# Binding a helix and its neighbouring loops on a DUF6950 protein

An arginine in a surface loop is the most distinctive residue of this site on a DUF6950 family protein from Chitinibacteraceae. Nearby lie a second loop, nonpolar strand residues and a helix bearing aspartates and a cysteine. A 65-residue minibinder was varied against this surface, each candidate being compared with the incumbent, the best design up to that point. All structures and changes in binding described here were predicted, and none was measured.

Target sequence: MFNPNFTQDLCDFAVREVGQPYRRPNTVCLSLALRAIDEATGSTLFADHIADLKSAGAMRNFLGREGLGGLIYRMGKAGFEEIPVSHMTVGDIGFTGGPPFGIGAALMVGRQFLTSHPDTGVVLCSADSLIFVRAVRLKKG

Starting binder: MITFTFSLKADKKTIQVLRLLAEMYGDPDKKFSSDEELAEYVLELAKKSKAKAFSIILKKFGLTN

In the starting model, binder helix 2 placed Val17, Leu20 and Met24 against a largely nonpolar surface that included target Cys11, Val15, Val109 and Leu124. In the following loop, binder Pro28 and Asp29 held the target's Arg111. Binder helix 4 ran along target Asp12, Val15 and Arg16. All substitutions below were made in the binder.

## The Arg111 loop and its surroundings

Ser7→Lys + Met24→Val left predicted binding essentially unchanged, and the starting design stayed. Position 7 had no steady target contact with either residue. Val24 kept the methionine's packing on target Thr7 and Cys11 and added Gln8. Binder Tyr25 gained contacts, including a hydrogen bond to target Asp12, while helix 4 lost its hold on that aspartate. The gains and losses may have cancelled.

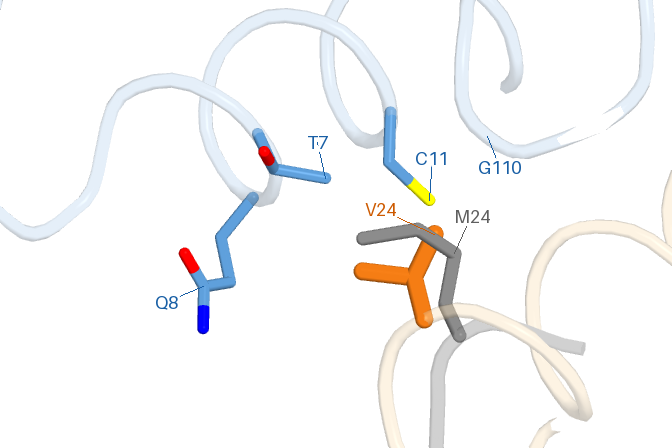
Met24→Val beside target Thr7, Gln8, Cys11 and Gly110, with the old side chain in gray, the new one in orange and target residues in blue. Each close-up shows one of several predicted models, with close polar atoms joined by dashes; the text counts only contacts that most of the models share.

Glu23→Ser + Ile57→Met gave a better predicted binder, which became the incumbent. Glu23 had hydrogen-bonded to the backbone of target Arg111, whereas serine packed against that residue and hydrogen-bonded to Gln112. Binder Met24 now reached target Gly110, and binder Lys13 reached Gly19. Position 57 only grazed target Val15 before and after. A short polar side chain plausibly let helix 2 settle closer, although the serine was not tested alone.

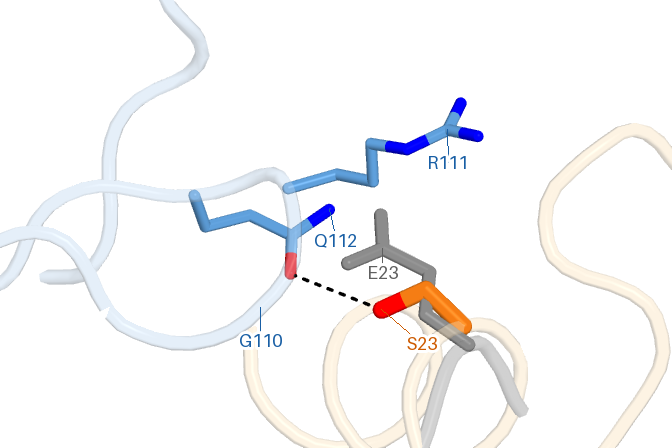
Glu23→Ser beside target Gly110, Arg111 and Gln112.

With Lys12→Asp + Lys13→Thr + Met57→Ile + Gly62→Lys, the design was predicted to bind more weakly and was set aside. Lys13 had packed on target Val18, Gly19 and Val123 and hydrogen-bonded to the Thr120 backbone. Threonine retained only Val18, and binder Ser23 lost its bond to Gln112. The other substituted positions made little or no contact, so the thinner coverage at 13 was a possible cause.

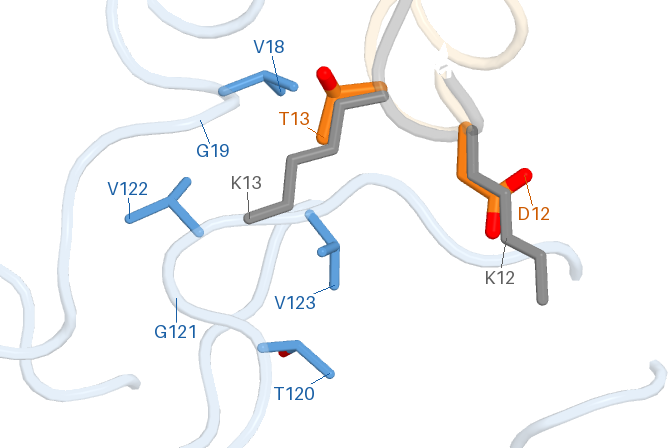
Lys13→Thr and Lys12→Asp near target Val18, Gly19, Thr120 and Val123.

Leu21→Met + Ser23→Leu was also a poorer predicted binder than the incumbent. Leu23 packed along target Gly110, Arg111 and Gln112, but had no hydroxyl with which to bond to the glutamine. Met21 merely brushed target Cys11 and Val15, where leucine had packed on the valine. Either loss could have outweighed the added nonpolar contact.

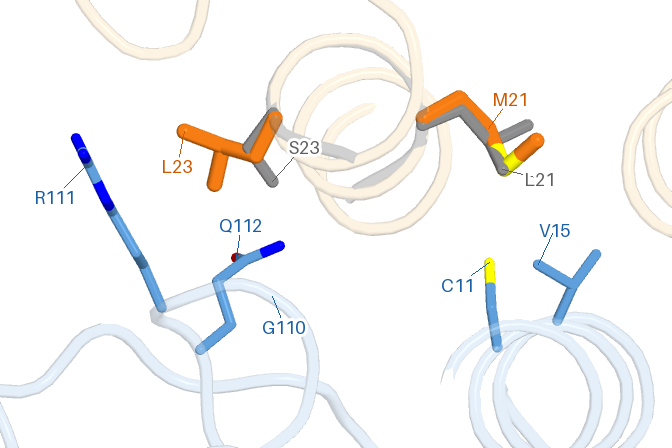
Ser23→Leu and Leu21→Met with target Cys11, Val15, Gly110, Arg111 and Gln112.

## The target helix from Asp12 to Arg16

Ala53→Tyr + Lys60→Tyr made the design far less likely to bind, by the model, and was rejected. No reliable pose emerged, so only the former contacts could guide interpretation. Ala53 had lain against target Asp12 and hydrogen-bonded to it through its own backbone, an approach probably too close for an aromatic ring. Lys60 had bonded to the backbone of target Arg16 and Val18, which suits a flexible side chain ending in an amine.

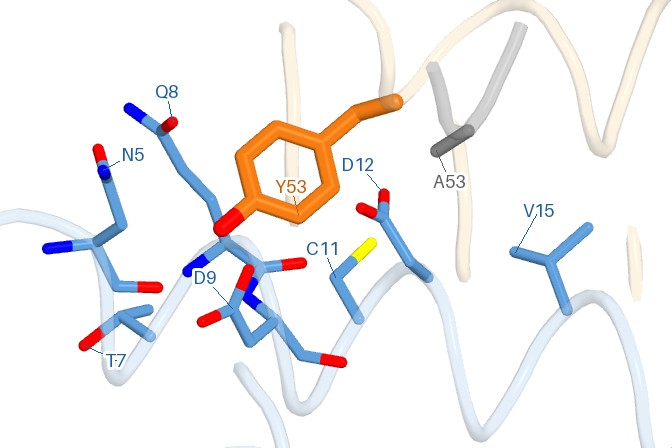
Ala53→Tyr laid onto the incumbent's pose, near target Gln8, Asp9, Cys11, Asp12 and Val15.

Predicted binding was likewise far weaker after Leu21→Phe + Ile56→Arg, and the binder could not be placed with confidence. Both original residues had packed on target Val15, with Ile56 also covering Asp12 and Arg16. Phenylalanine may have crowded this junction, while arginine would have brought a positive charge close to the target's own Arg16.

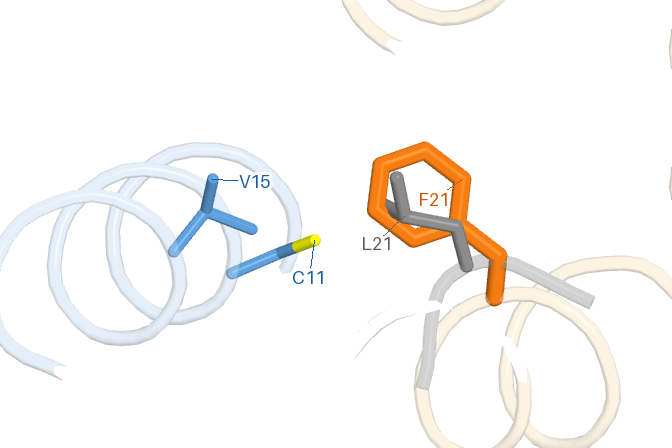
Leu21→Phe beside target Cys11 and Val15.

Arg19→Lys + Ala53→Gly yielded a much poorer predicted binder, again without a dependable pose. Arg19 had had only marginal contact with target Gln112, and lysine preserved its charge. Glycine could in principle still make the backbone bond to target Asp12, but it removed the methyl group packed there and tends to destabilize helices. That made position 53 the likelier, though unproven, cause.

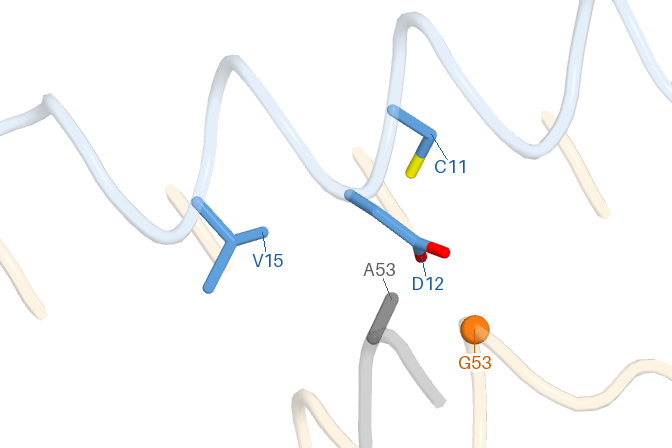
Ala53→Gly beside target Cys11, Asp12 and Val15.

## The contact face of helix 2

The candidate carrying Gln16→Leu + Val17→Phe + Met24→Asn + Lys52→Asn was predicted to bind far more weakly, and its position on the target was uncertain. Leucine could not reproduce the hydrogen bond from Gln16 to the target Leu124 backbone. Phenylalanine added bulk where Val17 had fitted against target Val15 and Val18. The asparagines replaced longer side chains that had packed on target Thr7, Cys11 and Gly110 (Met24) and on Asp12 (Lys52). These effects could not be separated.

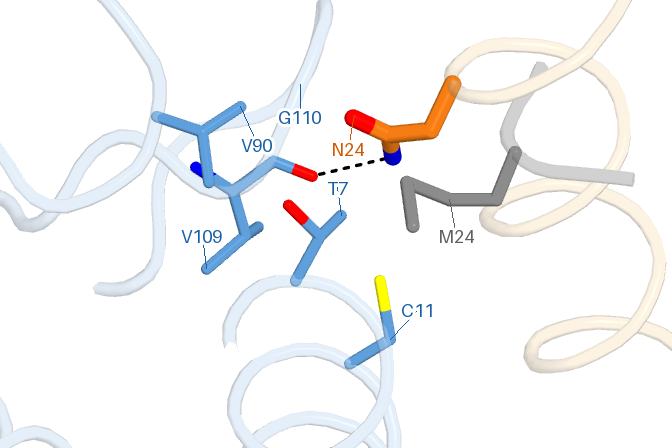
Met24→Asn among target Thr7, Cys11, Val90, Val109 and Gly110.

Lys13→Met + Leu21→Asn was much less likely to bind, by the model, which found no convincing pose. Methionine kept roughly the lysine's length but lacked the amine that could bond to the target Thr120 backbone. Asparagine put a polar amide where Leu21 had packed on target Val15. Burying such a group without a partner is usually costly, and it may also have disturbed the binder's fold.

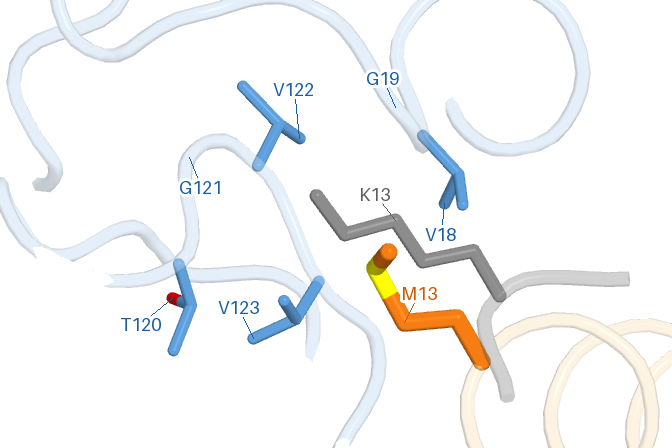
Lys13→Met near target Val18, Gly19, Thr120 and Val123.

A far poorer predicted binder also resulted from Gln16→Lys + Met24→Phe, with no trustworthy complex to inspect. Lysine altered both the length and the charge of the side chain bonded to target Leu124. The space by target Thr7 and Cys11 had accommodated methionine and valine, but may have been unsuited to a rigid ring.

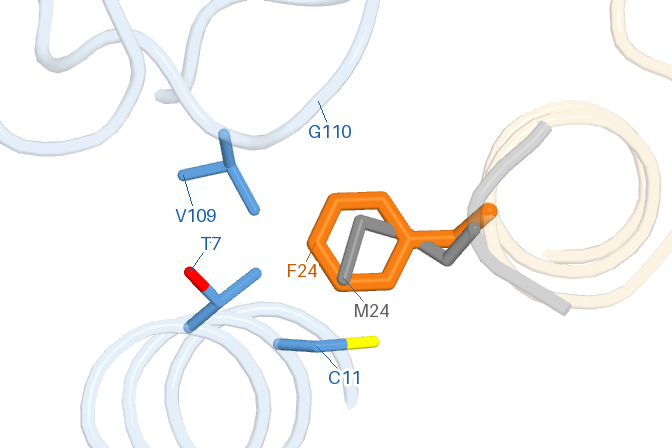
Met24→Phe beside target Thr7, Cys11, Val109 and Gly110.

Arg19→Ala + Leu20→Pro + Tyr25→Asp + Lys52→Ala was predicted to bind far more weakly and gave no credible pose. Leu20 had occupied the centre of the interface, on target Cys11, Val109 and Leu124. Proline would be expected both to reduce that packing and to kink helix 2. Binder Arg19 and Tyr25 had been peripheral, while Ala52 gave up the reach that had let lysine lie against target Asp12.

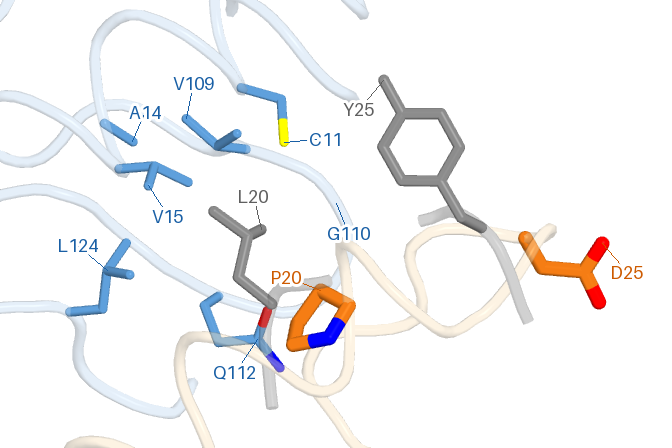
Leu20→Pro and Tyr25→Asp laid onto the incumbent's pose, with target Cys11, Val15, Val109 and Leu124.

## The aspartates and the Val18 loop

Ala53→Lys + Lys60→Met made a much poorer predicted binder, for which no pose could be trusted. A lysine near target Asp12 might seem complementary, but the close backbone approach at position 53 probably left too little room. Methionine, meanwhile, could not replace the hydrogen bonds from Lys60 to the target's Arg16 and Val18 backbone.

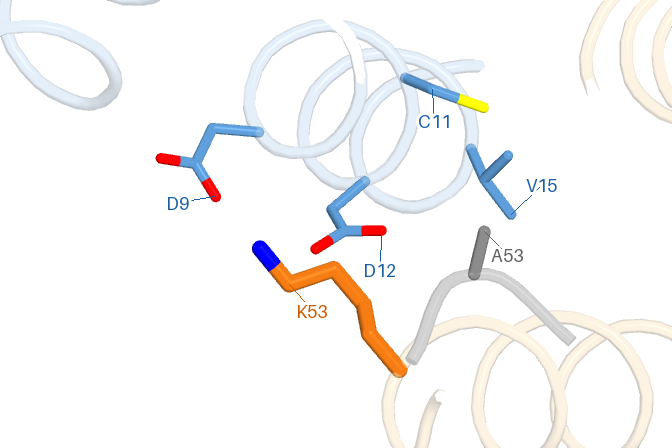
Ala53→Lys laid onto the incumbent's pose, near target Asp9, Cys11, Asp12 and Val15.

Met1→Gly + Lys12→Arg + Lys13→Ile + Lys52→Arg was predicted to bind more tightly and replaced the incumbent. Whereas Lys52 had simply packed on target Asp12, arginine formed salt bridges with both Asp9 and Asp12, as its broad guanidinium group allows. Binder Lys60 gained a hydrogen bond to the target Val15 backbone. Ile13 kept target Val18 and Gly19 but gave up Val123 and Thr120, showing that those contacts were dispensable in this combination. Arg12 just reached target Thr120, and Gly1 made no steady contact. The salt bridges were the most plausible source of the gain, though no candidate isolated them.

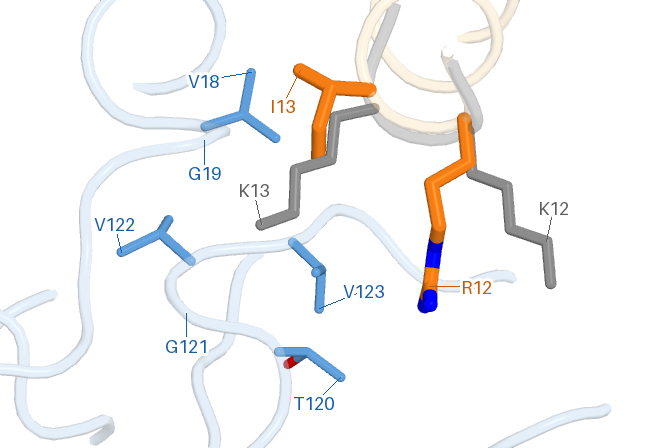
Lys13→Ile and Lys12→Arg near target Val18, Gly19, Thr120 and Val123.

## The nonpolar centre and its margins

Against this new incumbent, Leu20→His + Leu21→Glu + Ser23→Leu + Asp29→Ala was far less likely to bind, by the model, and lacked a reliable pose. Histidine and glutamate brought polar groups to the surface formed by target Cys11, Val15, Val109 and Leu124. Leucine added bulk where Ser23 had lain against target Arg111, and alanine removed the charge that had paired with that arginine. Any of these could have contributed.

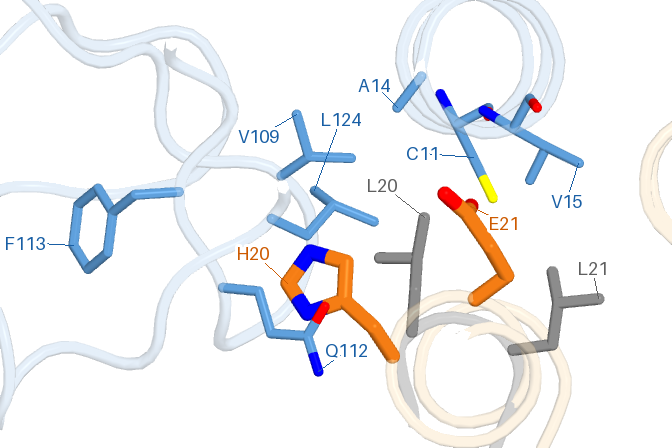
Leu20→His and Leu21→Glu laid onto the incumbent's pose, with target Cys11, Val15, Val109 and Leu124.

Ile13→Phe + Leu21→Lys produced a far poorer predicted binder whose placement remained unresolved. Lysine put a charge where leucine had packed on target Val15. The phenyl ring may also have been too large for the spot that Ile13 occupied on target Val18 and Gly19.

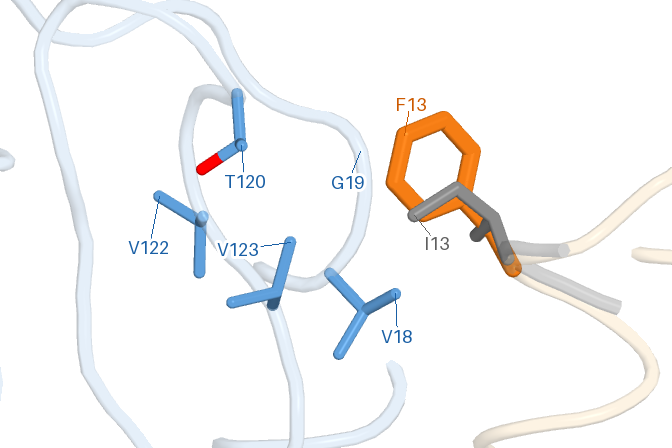
Ile13→Phe near target Val18, Gly19, Thr120 and Val123.

Leu20→Met + Ala53→Asn was predicted to bind much more weakly, although a pose was obtained. Met20 kept the leucine's partners and added target Ala14 and Gln112, while binder Arg19 and Ser23 gained contacts around the Arg111 loop. Asn53 packed on target Asp12 and hydrogen-bonded to it, replacing the alanine's backbone bond. However, binder Val17 and Leu21 lost their packing on target Val15, and Ile56 lost Asp12. The larger side chains seemed to have shifted the binder away from the target helix, at a cost the new contacts did not repay.

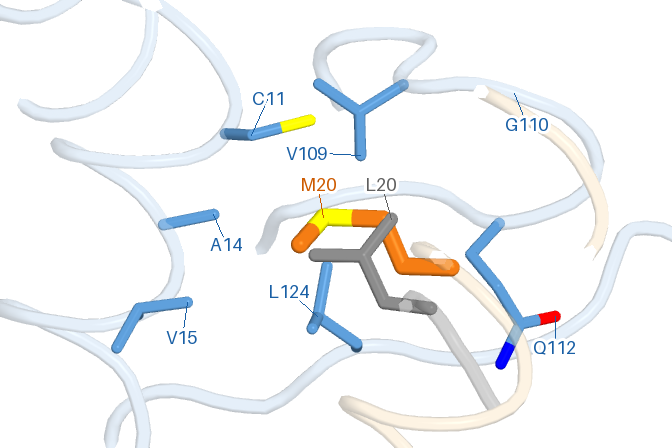
Leu20→Met among target Cys11, Ala14, Val15, Val109, Gln112 and Leu124.

Thr14→Leu + Leu63→Ile gave a better predicted binder and was carried forward. Neither position made steady contact with the target, before or after. Binder Leu21 even lost its packing on target Val15, and Lys60 its bond to that residue's backbone, so the contacts did not explain the gain. Leucine favors helices more than threonine does and might have steadied helix 2.

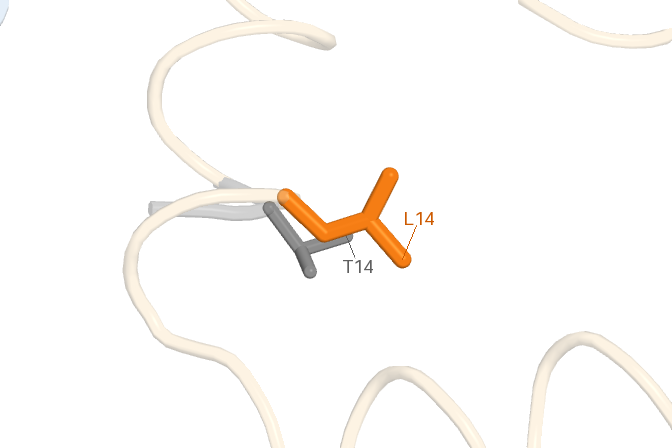
Thr14→Leu, with no target residue close enough to be drawn.

Ile13→Val + Leu21→Met + Ile56→Met + Lys60→Phe left the design far less likely to bind, by the model, and the incumbent stood. Val13 and Met56 kept the target partners of the residues they replaced, and Met21 packed on target Cys11. Phe60, however, made no steady contact, forfeiting the lysine's packing on target Val15 and Val18 and its bonds to the Arg16 and Val18 backbone. This was the clearest structural loss among the four substitutions.

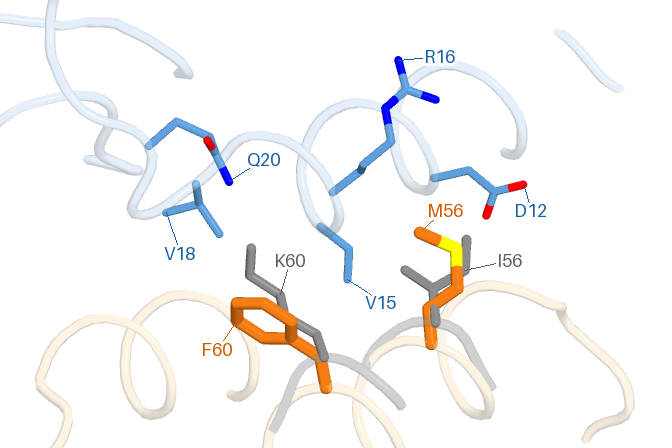
Ile56→Met and Lys60→Phe with target Asp12, Val15, Arg16, Val18 and Gln20.

## The interface as a whole

The best design combined Met1→Gly + Lys12→Arg + Lys13→Ile + Thr14→Leu + Glu23→Ser + Lys52→Arg + Ile57→Met + Leu63→Ile. It was a far better predicted binder than the starting design, and its interface was modelled with confidence.

Final binder: GITFTFSLKADRILIQVLRLLASMYGDPDKKFSSDEELAEYVLELAKKSKARAFSIMLKKFGITN

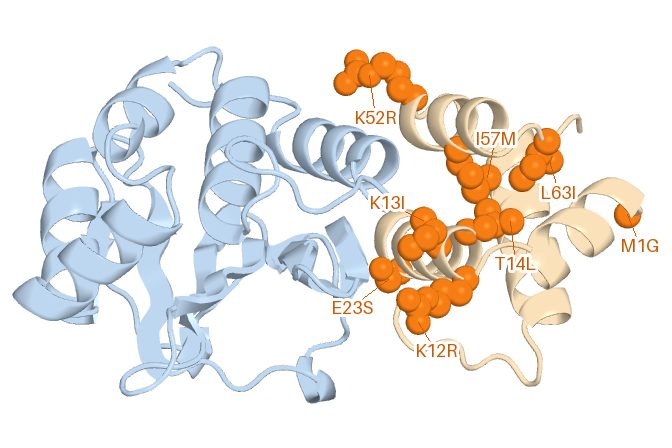
The final complex, with the target in pale blue, the binder in pale orange and the side chains that differ from the start as orange spheres.

Because every candidate carried several substitutions, the preferences at single positions remained inferences. At the centre, the predictions favored moderately sized aliphatic side chains on the binder: Leu20 on target Cys11, Val109 and Leu124, Val17 and Ile56 on Val15, and Ile13 on Val18 and Gly19. Methionine or valine suited position 24, beside target Thr7 and Cys11. Binder Leu21 was best retained despite its slight final contact, since every candidate replacing it was a poorer predicted binder.

Around this centre, the predictions favored polar groups matched to specific partners. Binder Arg52 paired with target Asp9 and Asp12, and Asp29 with Arg111, which Pro28 also held. The small Ser23 bonded to target Gln112, while Gln16 and Lys60 bonded to the target backbone at Leu124 and at Arg16 and Val18, respectively. Alanine at binder position 53 allowed the close approach to target Asp12.

The predictions disfavored candidates that put aromatic rings at these contact positions, polar or charged residues in the nonpolar centre, or proline in helix 2, as well as those that replaced Gln16, Ala53 or Lys60.